# Fitting a minibinder against the edge of an alpha/beta hydrolase sheet

An exposed strand edge offers backbone hydrogen bonds, but water can satisfy those too. A binder has to pair with it while also suiting the mixed chemistry around it. At this site on an alpha/beta hydrolase, that meant hydrophobic strand residues, a partly polar helix, a loop tryptophan and charges of both signs.

Target sequence: MTATTTHVFLSHGLESGPGSTKILAMKQAAEELPGVTAVAVDHRSSKDPTTRLEQMRDAIEKAGAVPERTILAGSSMGGWVCAQTSAHQRVLGCFLLAPALALPRYPQSNPVIQADHIQIIHGWEDDVVPVVPVIELAQQQKLPMLVVPDGHRLENSLERVVSEFRQFLLRAGL

Starting minibinder: LLIILYYDDDGKGKLRLIPDRSSSPADRRRVRKLARYIRRYFRRNRGSFDFDDLDDDDFDDDDDD

Structure prediction before any mutation:
Amino acid sequence: MTATTTHVFLSHGLESGPGSTKILAMKQAAEELPGVTAVAVDHRSSKDPTTRLEQMRDAIEKAGAVPERTILAGSSMGGWVCAQTSAHQRVLGCFLLAPALALPRYPQSNPVIQADHIQIIHGWEDDVVPVVPVIELAQQQKLPMLVVPDGHRLENSLERVVSEFRQFLLRAGL
Amino acid sequence: LLIILYYDDDGKGKLRLIPDRSSSPADRRRVRKLARYIRRYFRRNRGSFDFDDLDDDDFDDDDDD
């Protein structure tokens, strides 16, 4: 198998879409790199996290992406989708924005994230996904995390998110 | 103010606070109290972090506890 193409799969949050500002900005940043294909997965047909997990798996299979050349990036529920995907199959990278972790109503509230490169970005004023339980999970799994002065949507942090994502891709060898 | 959680080659957790001069004094005080809470929480449950680049001069004034 020749693994020359790196695939980036982007997972949006519950109430947004593949065209959301953070998703499009990350997609553009990935597409600036040679040998990178970026796919913004469209989860809008279902709000169910298990269905969205299947949609991510289907997108990966359809693209013919190999795990060691796969980057997952997602926001909120999309962060959970990426985390749970990596728990089933180790990937190259996992870049999570305010991920919906440590929430009891999810099918797996604490996925064991398996990736060579991991970065979480979370707002310390996040009133949807509390930051302290995510920090605890990150410490238990030894996951790097950046906490920023923002809320759940990271509305004031877009420039930093994109900058961190570019650096993340470079650290992953892209 | 940014809070960075990362791990050294030995797997030891480190918590770094990086000042952002655009933060209001009230925000900086809240972040300092949050950092103190996080430190106490993890000392109680898992142990402590090493704190690097903590700059209390930008935040410390009248709120010693």

The binder had 65 residues, so every residue numbered above 100 here belongs to the target. Its first strand paired with the target's backbone at M145 and V147, while its first helix lay against W124 and the target helix running through V132, I135, E136 and Q139.

All structures and outcomes came from computational prediction, and none was measured in an experiment. Each design was made from, and compared with, the best design so far.

## D27→N, V31→S and F42→M

All three substitutions fell in the binder's first helix. D27 sat near the like-charged E125, V31 rested on W124, and F42 touched I135 and Q139.

Predicted binding was essentially unchanged, and the starting design stayed. N27 removed the charge clash and S31 still met W124, but M42 only grazed I135. Small gains and losses may have cancelled.

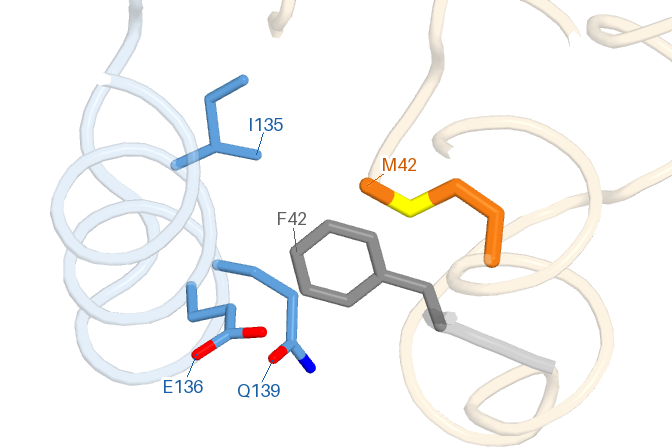
F42→M near target I135, E136 and Q139, with the old side chain in gray, the new one in orange and target residues in blue. Throughout, dashed lines are the polar contacts of just the one model drawn; only those that persist from model to model count as bonds in the text.

## L5→V and R30→M

L5, on the binder's pairing strand, touched A138 and M145 and shared a backbone hydrogen bond with M145. In the helix, R30 lay on W124 and formed a salt bridge with E125.

This design was predicted to bind worse and was dropped. The model could not place it reliably, so its contacts are unknown. A shorter side chain at 5 or the loss of charge at 30 could have been responsible.

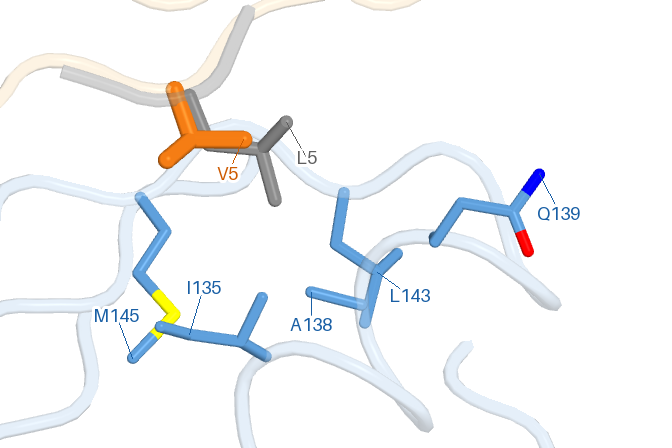
L5→V beside target I135, A138 and M145.

## L5→F and Y37→W

Here two binder side chains grew: L5, against A138 and M145, and Y37, against V132.

The calculation disfavored the pair, again without a dependable binding arrangement, and neither was kept. The larger rings may have crowded the interface, though neither was tested alone.

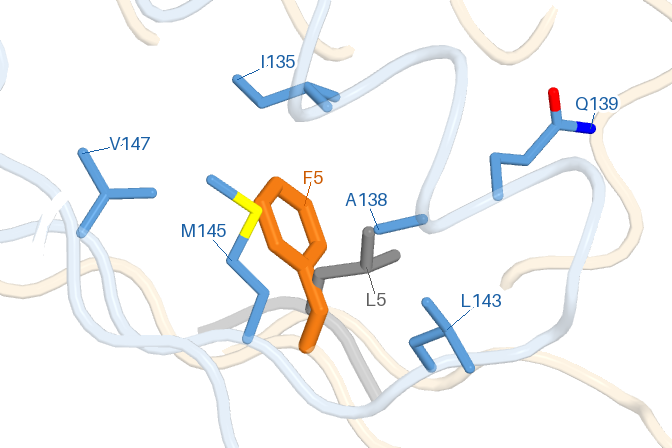
L5→F among target I135, A138, M145 and V147.

## L2→V, I4→R and Y41→L

On the binder's strand, L2 touched L146, V148 and R160, while I4 only brushed M145 and L146. In the helix, Y41 lay against E136 and hydrogen-bonded to it.

The modelled interaction got stronger, and all three were carried forward. V2 kept L146 and V148, and L41 stayed against E136 without the hydrogen bond. R4 lay along L146 and formed a salt bridge with E164. Arginine plausibly suits this spot because its hydrocarbon stem can cover a leucine while its tip reaches an acid, but the credit belongs to the set.

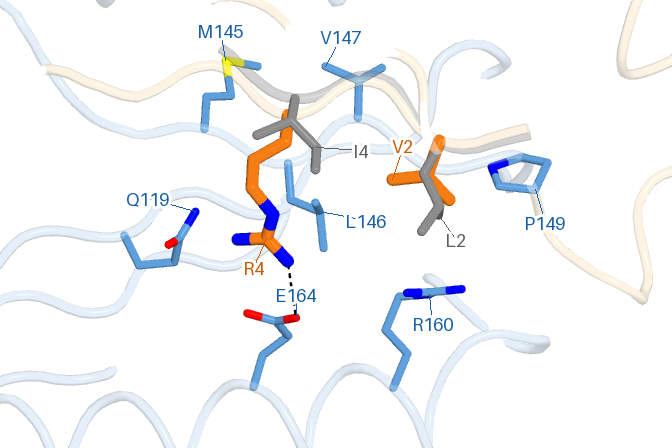
L2→V and I4→R near target L146, R160 and E164.

## L5→N and F42→W

In the new best design, L5 still touched M145 and bonded to its backbone, and F42 rested on Q139.

These substitutions were predicted to be damaging and were discarded. No trustworthy complex emerged. Asparagine may be too polar for the hydrophobic surroundings of position 5, or tryptophan too large for position 42.

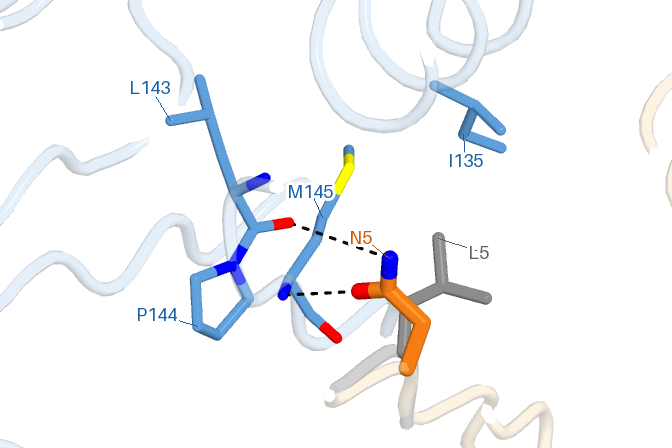
L5→N beside target I135, L143 and M145.

## I3→V, D27→Q and D56→G

The binder's I3 touched V147 and paired with its backbone. D27 sat near E125, and D56, in the second helix, had no lasting target contact.

The changes were predicted to be tolerated, with no gain, and were not adopted. V3 preserved the backbone bond and touched W124, while Q27 and G56 stayed clear of the target. For a second time, removing the negative charge at 27 brought no net benefit.

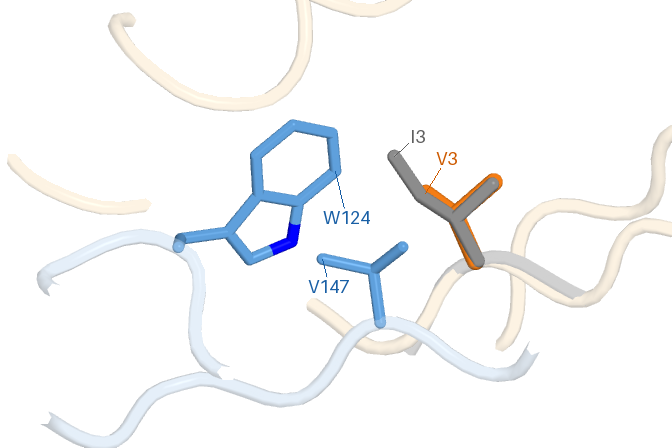
I3→V with target W124 and V147.

## L5→I, G11→H and D20→A

L5 lay against M145, G11 in the binder's second strand scarcely reached K142, and the loop residue D20 formed a salt bridge with R160.

The calculation was indifferent, so the best design so far stood. I5 kept both interactions with M145 and added I135. H11 met K142, while A20 gave up the salt bridge. Unlike the other replacements at 5, isoleucine retained both leucine's size and its hydrophobicity, which may explain why the strand stayed paired.

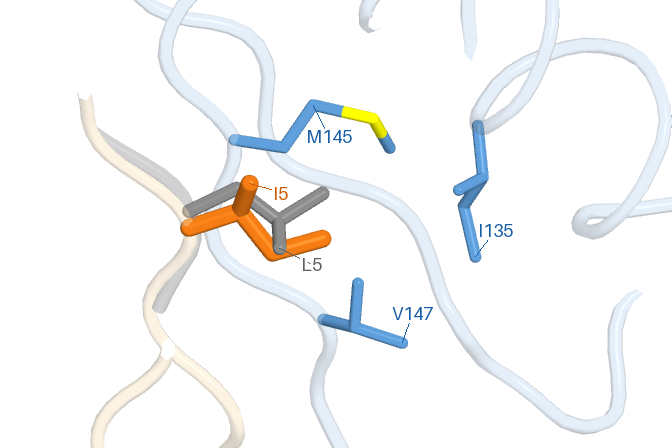
L5→I with target I135, M145 and V147.

## V31→A

This single substitution trimmed a binder helix residue that rested on W124.

The design was predicted to bind better, and A31 was kept. Alanine still touched W124. Elsewhere, the binder's I3 gained contact with that ring, V2 reached R160, and N45 hydrogen-bonded to Q139. A lone methyl group may have let the binder settle more snugly, and alanine also suits helices better than valine does. The serine tried earlier was small too, but polar and accompanied by other changes.

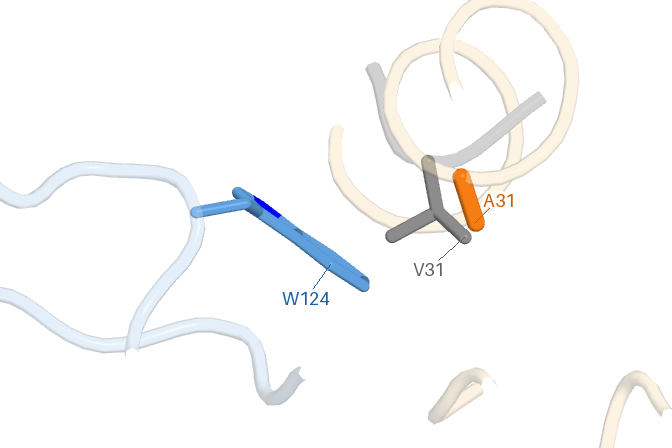
V31→A facing target W124.

## V2→H and R4→M

The binder's V2 touched L146, V148 and R160, and R4 combined contact with L146 and a salt bridge to E164.

The modelled interaction got much weaker, so V2 and R4 remained. H2 touched V148 and P149 but lost L146 and R160. M4 merely skimmed M145 and L146 and could not form the salt bridge. Losing both the cover over L146 and the charge pair probably explains the drop.

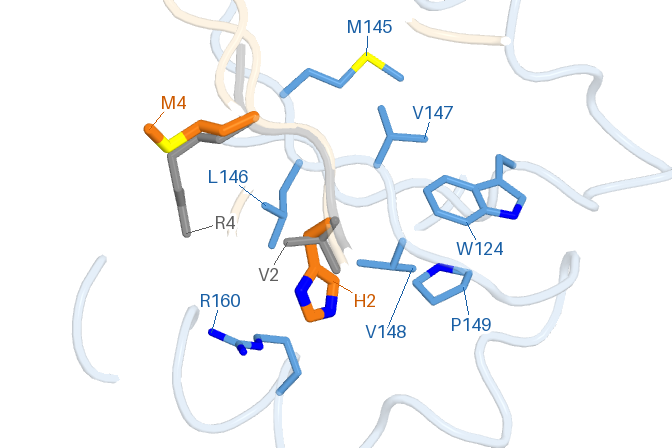
V2→H and R4→M near target L146, V148, P149 and R160.

## L1→M and R29→A

L1, at the binder's tip, was only in faint contact with W124 and P149. R29, in the helix, made no persistent target contact.

The pair was favored by the calculation and carried forward. The contacts do not explain why: M1 was as peripheral as L1, A29 stayed off the target, and the binder's L34 even lost contact with W124.

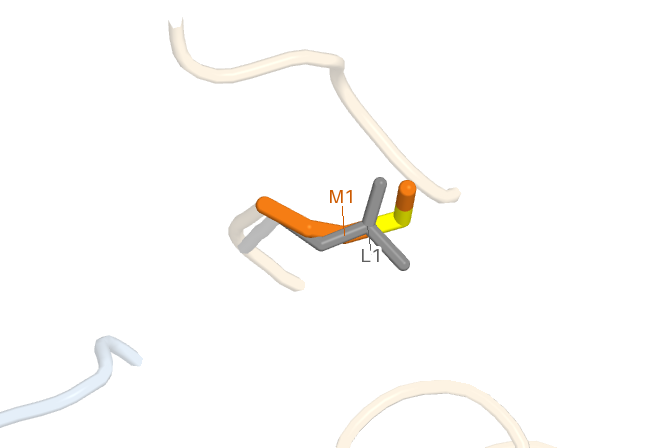
L1→M, with no target residue close enough to be drawn.

## Y7→F, L34→I and G47→D

On the binder's strand, Y7 hydrogen-bonded to the backbone of A138 and touched Q139, K142 and L143. In the helix, L34 now lay on I135, while the loop residue G47 had no regular contact.

Together these were predicted to be advantageous, and all three were kept. F7 lost the hydrogen bond and lay against K142, L143 and P144. I34 met W124, and D47 hydrogen-bonded to Q139. The binder's L41 also reached I135, although L5 lost its side-chain contact with M145. A plain ring may suit that target loop, with aspartate supplying a polar partner for Q139, but the contributions cannot be separated.

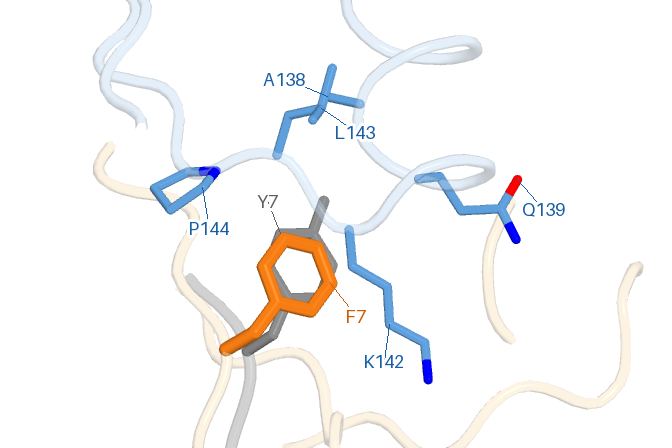
Y7→F beside target K142, L143 and P144.

## R30→K and N45→H

Both positions were in the binder's helix, R30 against W124 and N45 against Q139.

Predicted binding held level, and neither substitution was retained. K30 and H45 kept the same partners. Lysine, like arginine, can lay a long, positively tipped chain on an aromatic ring, which may explain their similarity here.

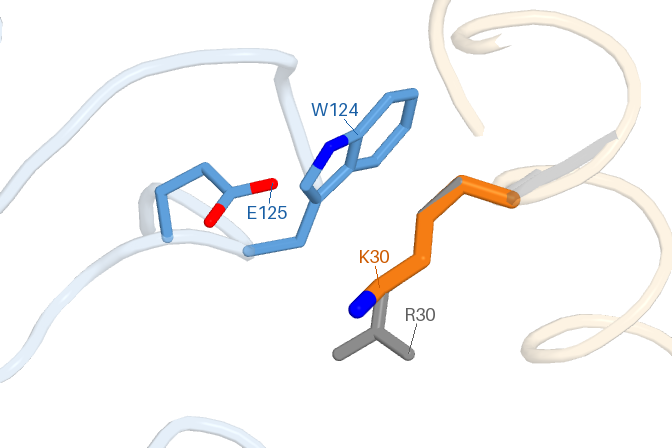
R30→K near target W124 and E125.

## Y6→F and D27→T

The binder's strand residue Y6 had only a glancing contact with P144, and D27 by now rested on W124.

This design was predicted to bind worse and was set aside. F6 remained marginal, and T27 touched W124 and P149. The binder's I3 lost side-chain contact with V147, while L5 regained M145. These mixed shifts give no clear reason for the decline.

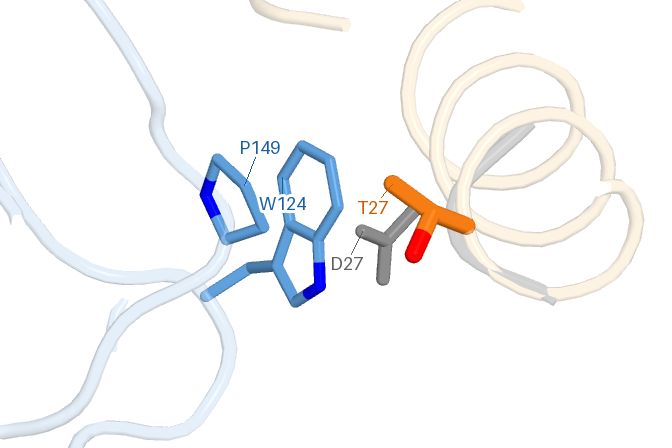
D27→T with target W124 and P149.

## R30→K, Y37→F and N45→H

The earlier pair, at R30 against W124 and N45 against Q139, returned with a substitution at binder Y37, which touched V132 and hydrogen-bonded to E136.

The modelled interaction was about as strong as before, so nothing was adopted. K30 and H45 again kept their partners, and F37 touched V132 and I135. Since the pair had been neutral without F37, the tyrosine hydroxyl looked dispensable, perhaps offset by the added hydrophobic contact.

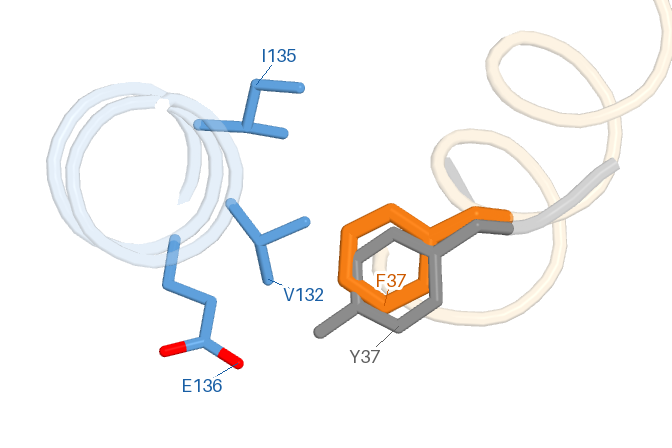
Y37→F against target V132, I135 and E136.

## I3→L, A31→S and F42→Y

The binder's I3 touched W124 and V147 and paired with the V147 backbone. A31 sat on W124, and F42 on Q139.

The calculation strongly disfavored this combination, and it was dropped. L3 kept isoleucine's contacts, but S31 and Y42 both came away from the target. The binder's V2 and D20 also lost R160, and D27 lost W124, despite gains at M1 and L5. The added hydroxyls may have unsettled the helix's fit, though S31 had been tolerated in a different background.

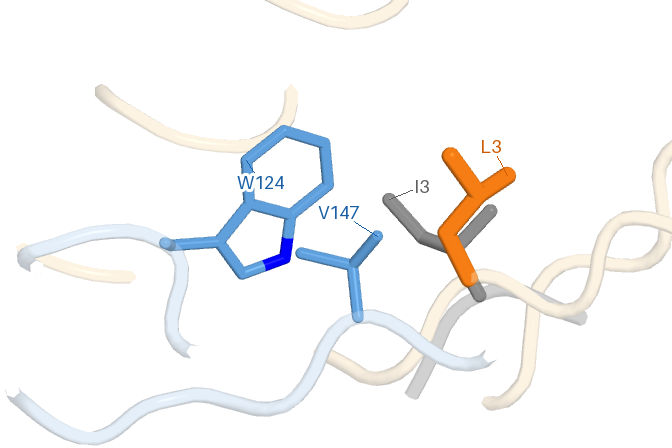
I3→L with target W124 and V147.

## I3→V and R30→K

Two conservative substitutions were combined, at binder I3, against W124 and V147, and at R30, against W124.

They were predicted to be tolerated but offered no advantage and were not kept. V3 held the backbone bond to V147 despite losing its side-chain contacts, and K30 stayed on W124. Strand pairing may have mattered more here than the extra carbon.

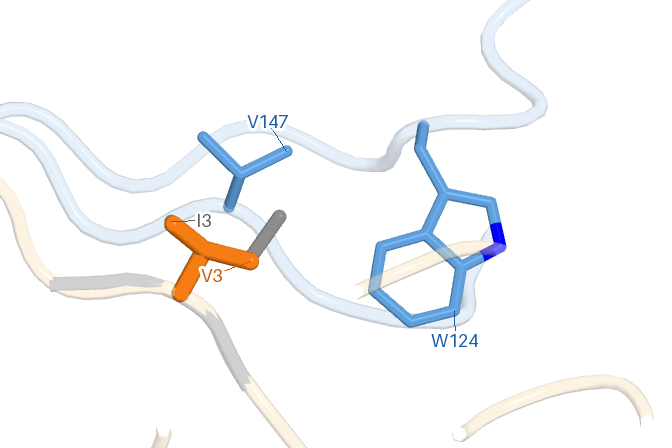
I3→V beside target W124 and V147.

## G11→A and I34→F

Both binder side chains grew. G11 had hardly reached K142, and I34 rested on W124.

The design was predicted to bind far worse and was rejected. A11 touched Q139 and made a backbone hydrogen bond to it, while F34 reached W124, V131 and I135. However, the binder's F7 lost L143 and P144, I3 lost its side-chain contact with V147, and R4 came near the like-charged R160. The extra bulk may have pushed the strand out of position, so new contacts came at the expense of established ones.

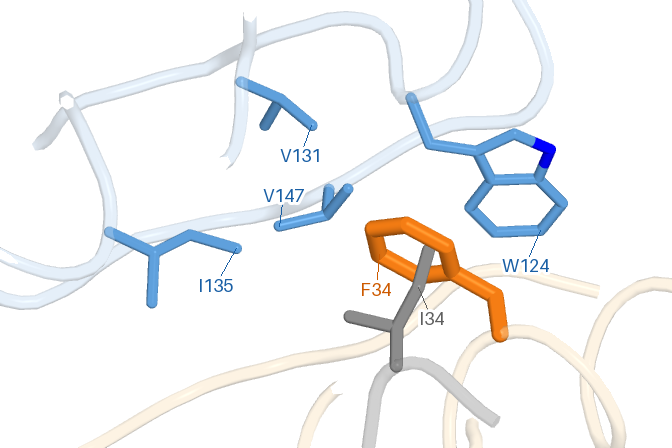
I34→F among target W124, V131, I135 and V147.

## The resulting design and what the target wants

The overall best was the design that introduced Y7→F, L34→I and G47→D. It also carried L1→M, L2→V, I4→R, R29→A, V31→A and Y41→L. It was predicted to bind far better than the start, with a confidently modelled interface.

Final sequence: MVIRLYFDDDGKGKLRLIPDRSSSPADRARARKIARYIRRLFRRNRDSFDFDDLDDDDFDDDDDD

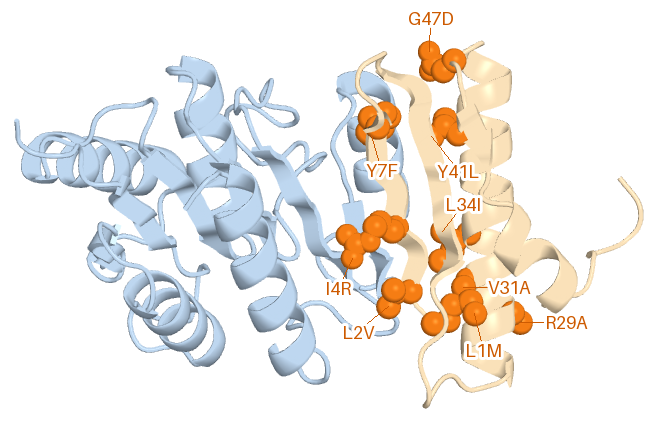
The final complex, with the target in pale blue, the binder in pale orange and side chains that differ from the start as orange spheres.

The predictions favor a binder strand that pairs with V147 and M145 through positions 3 and 5, with isoleucine or valine at 3 and leucine or isoleucine at 5. Around that pairing, they favor a compact hydrophobic residue at 2 against L146 and V148, arginine at 4 reaching E164, and phenylalanine at 7 against the K142–P144 loop.

On the binder's helix, the calculations favor alanine at 31 facing W124, the only substitution tested alone, flanked by arginine or lysine at 30 and a medium-sized aliphatic residue at 34. An aromatic ring at 37, I38, L41 and F42 cover the target helix from V132 to Q139, and aspartate at 47 offers Q139 a hydrogen bond.

The predictions argue against changing the size or polarity of position 5, replacing V2 and R4 together, enlarging 11 and 34 together, and putting larger or more polar rings at 42. Each warning comes from combined substitutions, so none convicts a single residue.